# Design review: a minibinder against a gammaproteobacterial phage tail assembly protein

The binder covered a largely helical surface of a phage tail assembly protein from Gammaproteobacteria, where exposed hydrophobic side chains lay among acidic and basic ones. All structures were predicted, and every binding outcome was computed from their interfaces rather than measured.

Target sequence, possibly a single domain: MTIIATQTGELSDGLVFNGTIHKNFELRLPVMRDNGQALEETEERFQTVDGFAADYYYRCAVMAATLVRLGDIPQEELTAELLHDNMTPEDFNILLASRNVLKVKRNGGNPGSPDSGSQSLSSGATE

Starting binder, 88 residues: SLRRFKLYVKAFIKMMKGDPELNDPKLREFAEKIVERLEKLLEKGLSEEEEREVENEVIEELKEKAKGIEDEEVRDFLEELIEFLEEQ

Predicted starting complex, target first:
Amino acid sequence: MTIIATQTGELSDGLVFNGTIHKNFELRLPVMRDNGQALEETEERFQTVDGFAADYYYRCAVMAATLVRLGDIPQEELTAELLHDNMTPEDFNILLASRNVLKVKRNGGNPGSPDSGSQSLSSGATE
Amino acid sequence: SLRRFKLYVKAFIKMMKGDPELNDPKLREFAEKIVERLEKLLEKGLSEEEEREVENEVIEELKEKAKGIEDEEVRDFLEELIEFLEEQ
Repeated sequence: MTIIATQTGELSDGLVFNGTIHKNFELRLPVMRDNGQALEETEERFQTVDGFAADYYYRCAVMAATLVRLGDIPQEELTAELLHDNMTPEDFNILLASRNVLKVKRNGGNPGSPDSGSQSLSSGATE
Repeated sequence: SLRRFKLYVKAFIKMMKGDPELNDPKLREFAEKIVERLEKLLEKGLSEEEEREVENEVIEELKEKAKGIEDEEVRDFLEELIEFLEEQ
């Protein structure tokens, strides 16, 4: 199949870019290249990939790579730094929840069928 | 470079931990041992030729591991890593 599955949604707080708040998003699932490139970017910025600060930036980098869109923000501006510096934890968890919905759909799950409660919004979610 | 090899194997491990369908405990442990080995070698400092030899060894080890994986999704995921490493 040549069409990449995506999930749309809306952020709670939204991300401010050039004086406008952007809330509507569409994302896809990450692949190996997204994760590898995110770690390279993280190492360039932090000179390490270990520790909580680097790990959080890495997670932002993966998420930024998978955002097909966020409001009207130009694609080239949807960066790890933008998310890392401007996105609230609640909104990041909304993105993670949306990624989990896509994982369920990929596995043949019924949209709206919770998987053992793993659909909850929680801080510290794994990548 | 050997540093990039380590980073990509680390990314592979992170992706497995984040996806229950890909999280094969034996493969994860195998990959973690590779990272540990690469970390020690990077601390020791290797010549360019020695790094290339280790990189080739890691690629061959991963290819041999892939042959023993029955789960097609996990095997395909490991082969994706191998392709990335061969490009480096």

Binder helix 1 ran along the target from V31 to E43, reaching V49, D50, D55 and Y58, while helix 4 lay beside target M32 and R33. Each design made one substitution in the incumbent, the best binder so far, and was compared with it.

## 1. K14A

Binder K14, in helix 1, touched target L39 and Y58 and formed a salt bridge with D55. With alanine, predicted affinity fell sharply. The binder could not be placed reliably, suggesting that lysine's long chain, its charge or both helped anchor it.

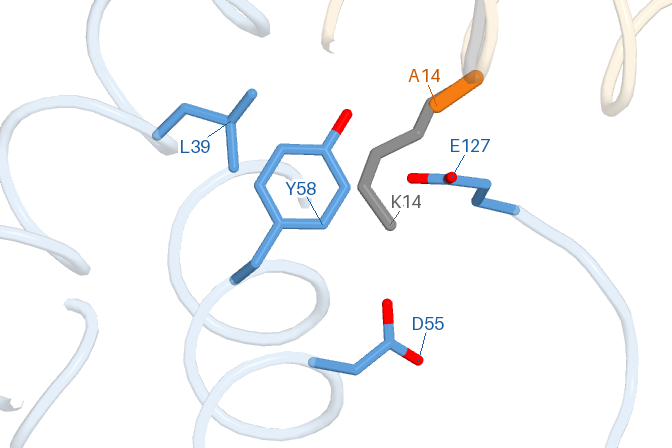
K14A overlaid on the earlier pose, with the old side chain gray, the new one orange and target L39, D55, Y58 and E127 blue. Each close-up shows one of several predicted models, with close polar atoms joined by dashes; only those that persist from model to model count as bonds in the text.

## 2. K6R

Binder K6, in helix 1, had no consistent target contact. Arginine was favored by the calculation and joined the incumbent. It formed a salt bridge with target E43, plausibly through its longer reach, while binder R3 lost its packing against that glutamate but kept its bridge.

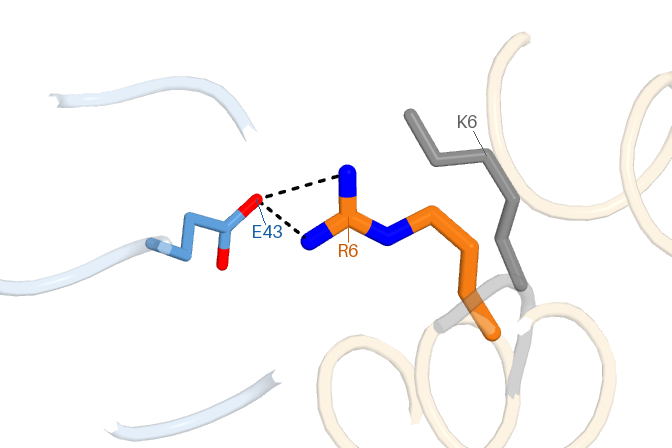
K6R beside target E43.

## 3. A11L

Binder A11, in helix 1, sat against target N35 and L39. Leucine was strongly disfavored by the calculation. It additionally reached target Y58, but binder K14, M15 and D19 lost contacts with target L39, M32 and K103, respectively. The extra bulk probably disturbed a close fit.

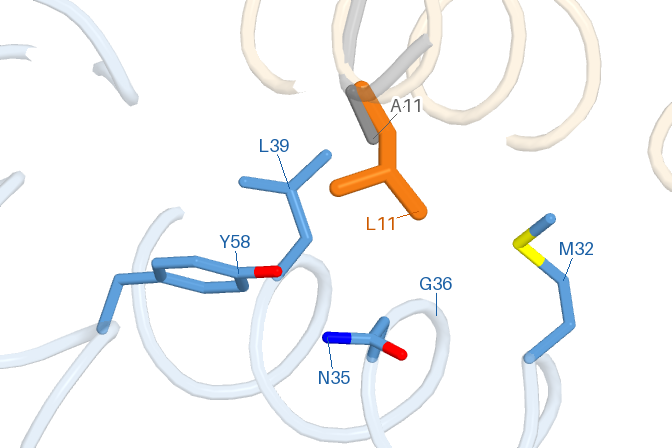
A11L near target M32, N35, L39 and Y58, with the old binder overlaid on the new pose.

## 4. Y8T

Binder Y8, in helix 1, covered target G36 and hydrogen-bonded to E40. Predicted affinity was lower with threonine. It made no lasting contact and the binder shifted, suggesting that a large ring was needed to fill the space over the glycine.

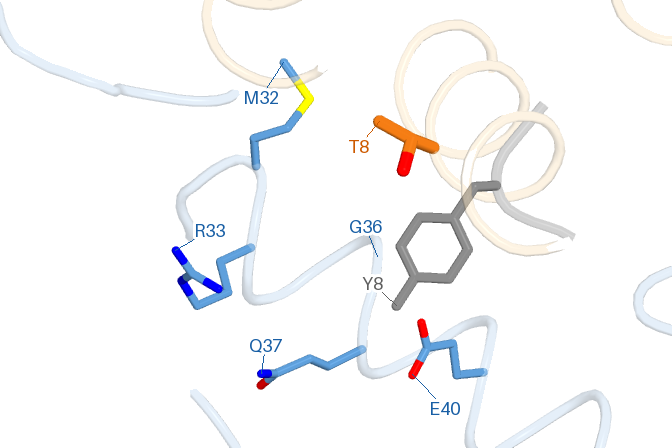
Y8T facing target M32, R33, G36, Q37 and E40.

## 5. L7A

Binder L7, in helix 1, rested against target E40 and E43. Alanine was expected to reduce affinity greatly. No dependable binding arrangement emerged, perhaps because a methyl group could not replace leucine's packing against the target helix.

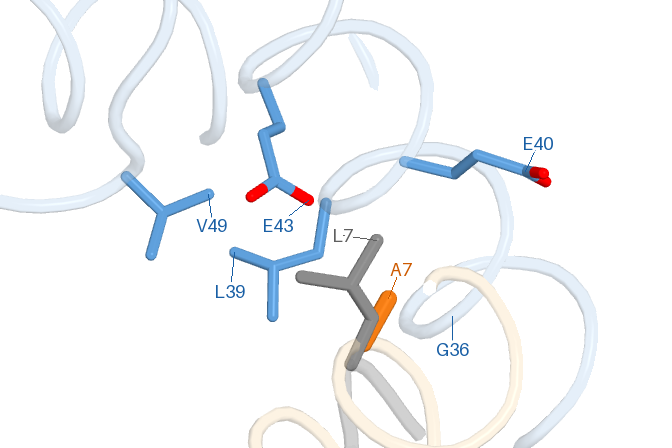
L7A among target L39, E40, E43 and V49.

## 6. L7Y

Tyrosine next replaced the same leucine beside target E40 and E43. Predicted affinity was far lower. The ring touched target L39, E40 and E43 and hydrogen-bonded to E43, but binder A11 lost target L39. The new contacts may have come at the expense of the helix's seating.

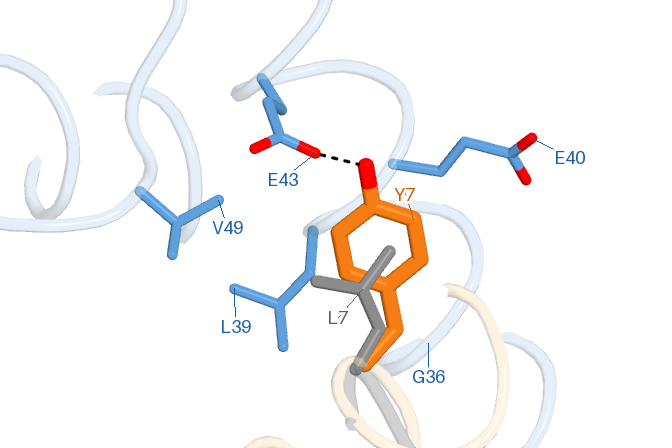
L7Y near target L39, E40 and E43, with the old binder overlaid on the new pose.

## 7. R3Y

Binder R3, in helix 1, formed a salt bridge with target E43. The calculation disfavored tyrosine here. It hydrogen-bonded to E43, but a neutral hydroxyl probably suited this acidic patch less well than a positive charge.

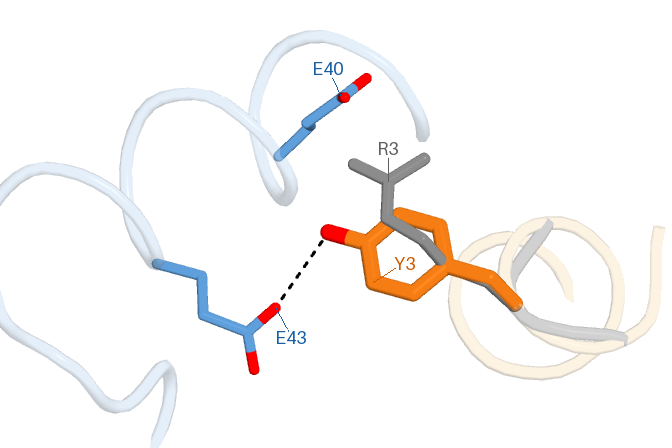
R3Y near target E40 and E43, with the old binder overlaid on the new pose.

## 8. F84W

Binder F84, in helix 4, lay against target M32 and R33. Tryptophan left predicted affinity about the same and was not kept. It touched only R33, so the larger ring apparently offered no useful extra packing.

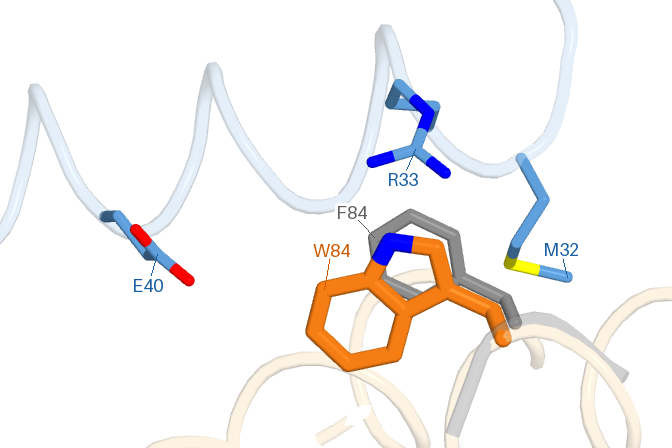
F84W beside target M32, R33 and E40.

## 9. E80W

Binder E80, in helix 4, only grazed target M32. Predicted affinity fell steeply with tryptophan. The ring reached target V31, while binder A11 lost target L39 and binder D19 lost its bridge to K103. Accommodating it may have unsettled other parts of the interface.

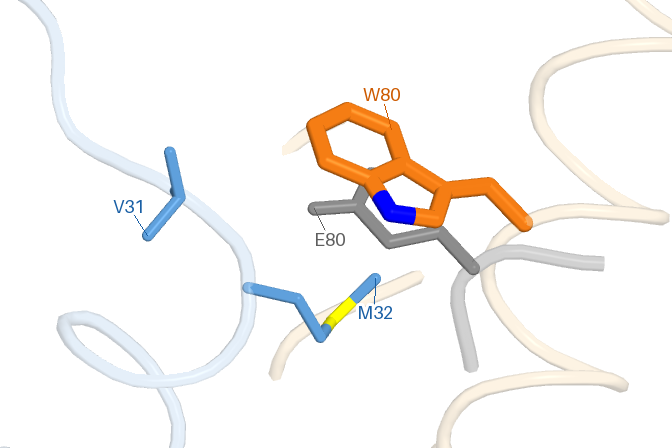
E80W beside target V31 and M32.

## 10. D19S

Binder D19, in a loop, formed a salt bridge with target K103. Serine made little difference to predicted affinity, and the incumbent stood. It found no regular partner, suggesting that the bridge had contributed little. Binder A11 also lost target L39, so that loss alone could not explain the earlier declines.

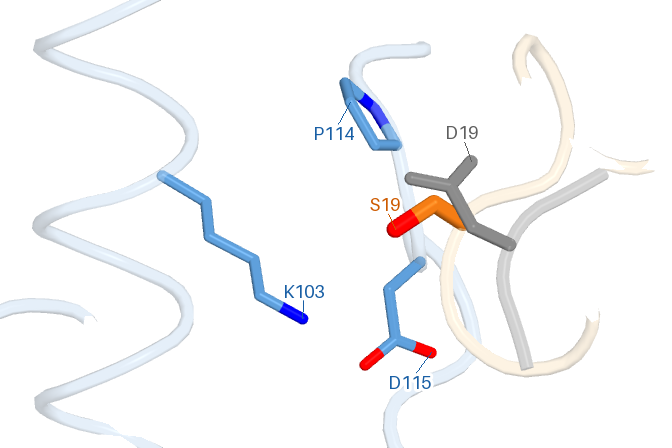
D19S near target K103, P114 and D115.

## 11. Y8W

Tryptophan replaced binder Y8, which covered target G36 and hydrogen-bonded to E40. Predicted affinity rose, and the substitution was carried forward alongside K6R. W8 kept both interactions and spread across target M32, R33 and Q37. Its broad ring probably filled the space over glycine better, consistent with the threonine result. Elsewhere, binder D19 switched from target K103 to R106, and binder L81 lost M32.

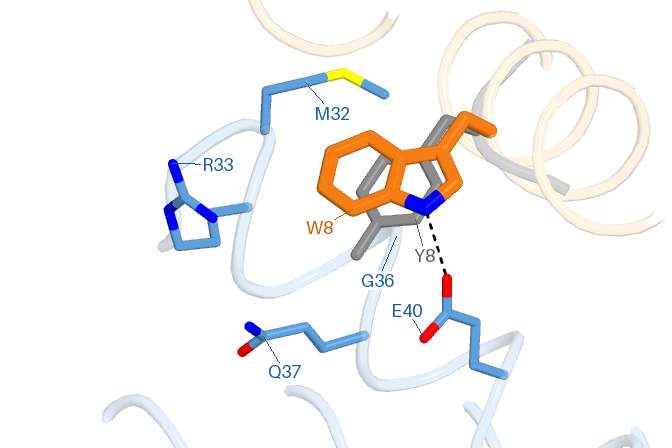
Y8W facing target M32, R33, G36, Q37 and E40.

## 12. A11Q

Glutamine replaced binder A11 against target N35 and L39. The calculation heavily disfavored it and yielded no trustworthy placement. As with leucine, the likely difficulty was a larger side chain in a space suited to alanine.

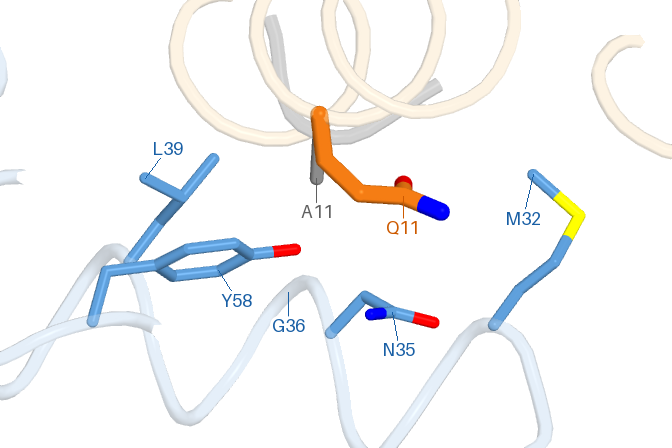
A11Q among target M32, N35, G36, L39 and Y58.

## 13. R3A

Binder R3, still paired with target E43, became alanine. This was expected to reduce affinity. Alanine had no persistent contact, and although binder R4 and L81 gained packing against target E40 and M32, respectively, that apparently did not offset the lost charge pair.

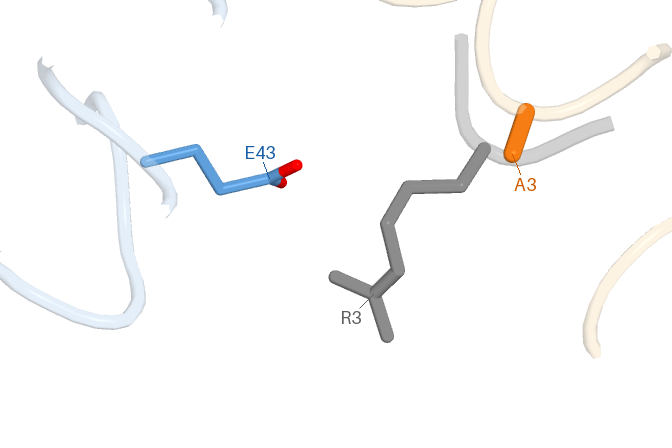
R3A beside target E43.

## 14. L7E

In this incumbent, binder L7 touched target E40, E43 and V49. Glutamate gave much lower predicted affinity, and the binder's position became uncertain. Repulsion from the two target glutamates plausibly compounded the loss of hydrophobic packing.

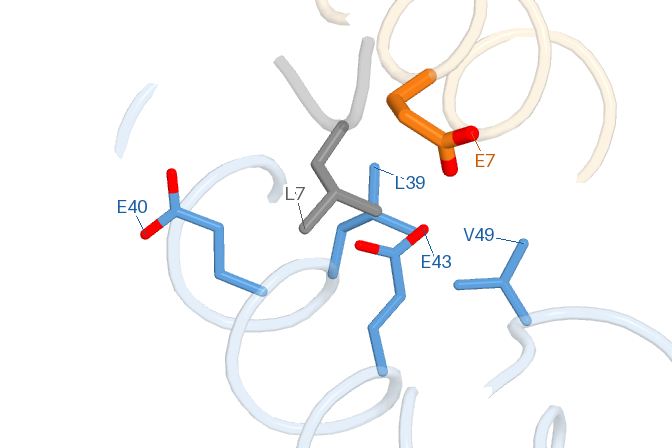
L7E among target L39, E40, E43 and V49.

## 15. F84V

Valine replaced binder F84 against target M32 and R33. It was expected to enhance affinity and entered the incumbent. V84 touched only R33, but binder L81 regained target M32, and binder L7 and W8 added packing against L39 and E40, respectively. The smaller residue may have let both helices settle in a way that neither aromatic allowed.

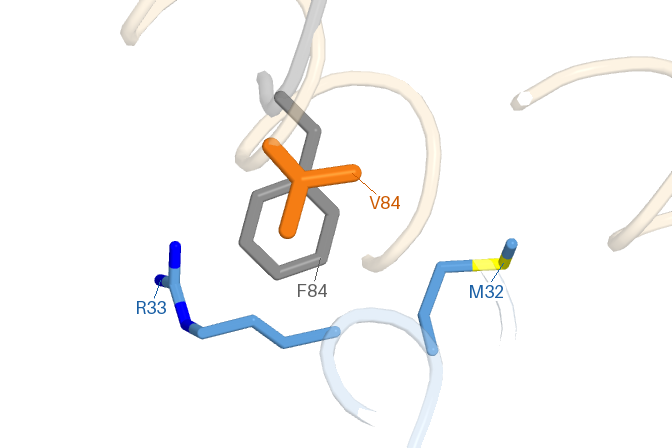
F84V beside target M32 and R33.

## 16. D19N

Binder D19 now formed a salt bridge with target R106. Predicted affinity was essentially unchanged with asparagine, which was not adopted. The amide hydrogen-bonded to target K103 instead, again suggesting that this loop position did not need a charge.

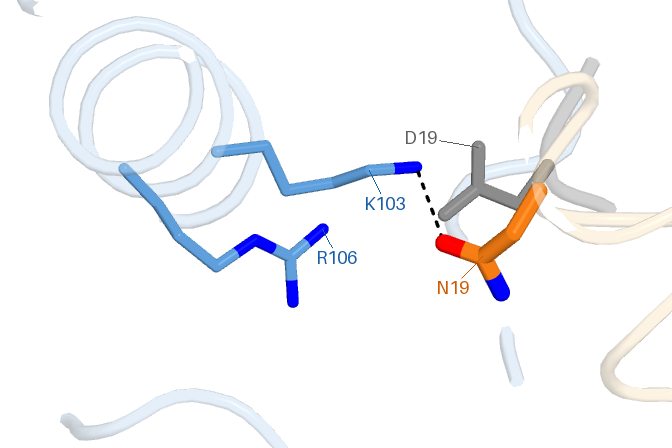
D19N near target K103 and R106.

## 17. K14T

Binder K14 still contacted target L39 and Y58 and paired with D55. Predicted affinity fell with threonine. Only the Y58 contact survived, and binder L7 also lost target L39. That remnant of packing might explain why the penalty was milder than for alanine, although the incumbents differed.

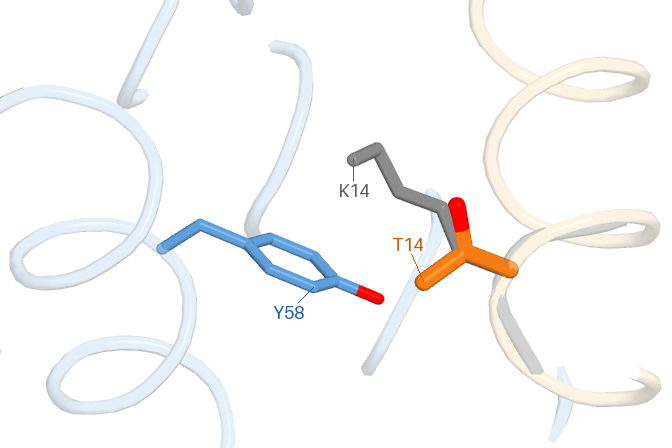
K14T beside target Y58, with the old binder overlaid on the new pose.

## 18. E80D

By now, binder E80 leaned on target M32 and hydrogen-bonded to its backbone. The calculation showed no clear preference for aspartate, so glutamate stayed. The shorter side chain merely brushed M32, implying that those contacts had added little.

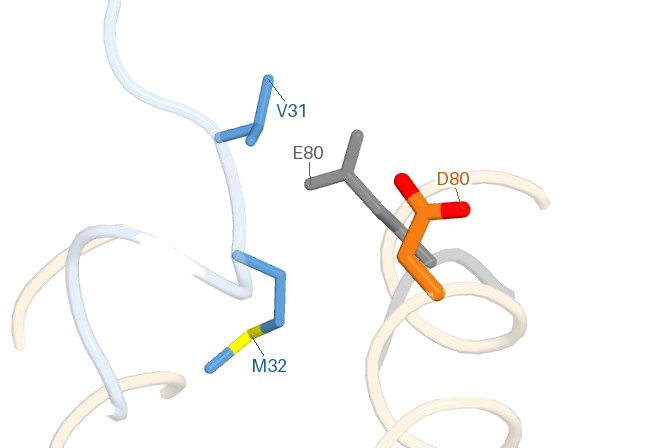
E80D beside target V31 and M32.

## 19. E73Q

Binder E73, in helix 4, formed a salt bridge with target R106. With glutamine, predicted affinity held roughly level, and the incumbent remained. Q73 only skimmed target R106 and N107, while binder E21 gained contact with N107. Either the bridge was dispensable or the new contact compensated.

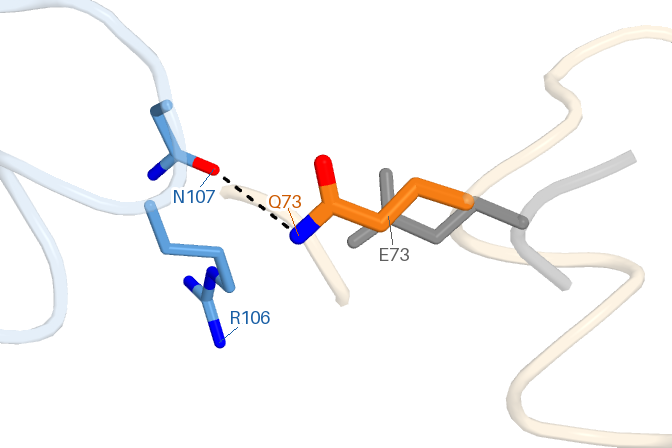
E73Q near target R106 and N107.

## What the target wants from a binder

The best binder was design 15, combining K6R, Y8W and F84V. Its predicted affinity was far higher than the starting binder's, and its interface was modelled with confidence.

Final sequence: SLRRFRLWVKAFIKMMKGDPELNDPKLREFAEKIVERLEKLLEKGLSEEEEREVENEVIEELKEKAKGIEDEEVRDFLEELIEVLEEQ

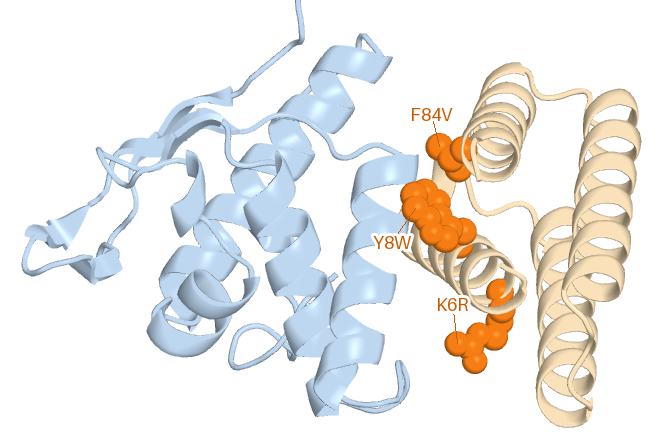
The final complex, with the target pale blue, the binder pale orange and side chains that differ from the start as orange spheres.

The predictions favored an interface carried by binder helix 1, with side chains matched closely in size to the target surface. They preferred leucine at 7 against target L39, E40 and E43, tryptophan at 8 over G36, and alanine at 11 against N35 and L39. Around that core they favored positive charge: arginines at binder 3 and 6 for target E43, and lysine at binder 14 to cross L39 and Y58 and pair with D55.

On helix 4, the calculation preferred compact valine to an aromatic at 84. It tolerated the neutral polar substitutions tried at binder 19 and 73, and a shorter acid at 80. The predictions argued against removing the charge at 3 or 14, shrinking 7 or 8, placing an acid at 7, and adding bulk at 7, 11 or 80, even where the larger residue made new contacts.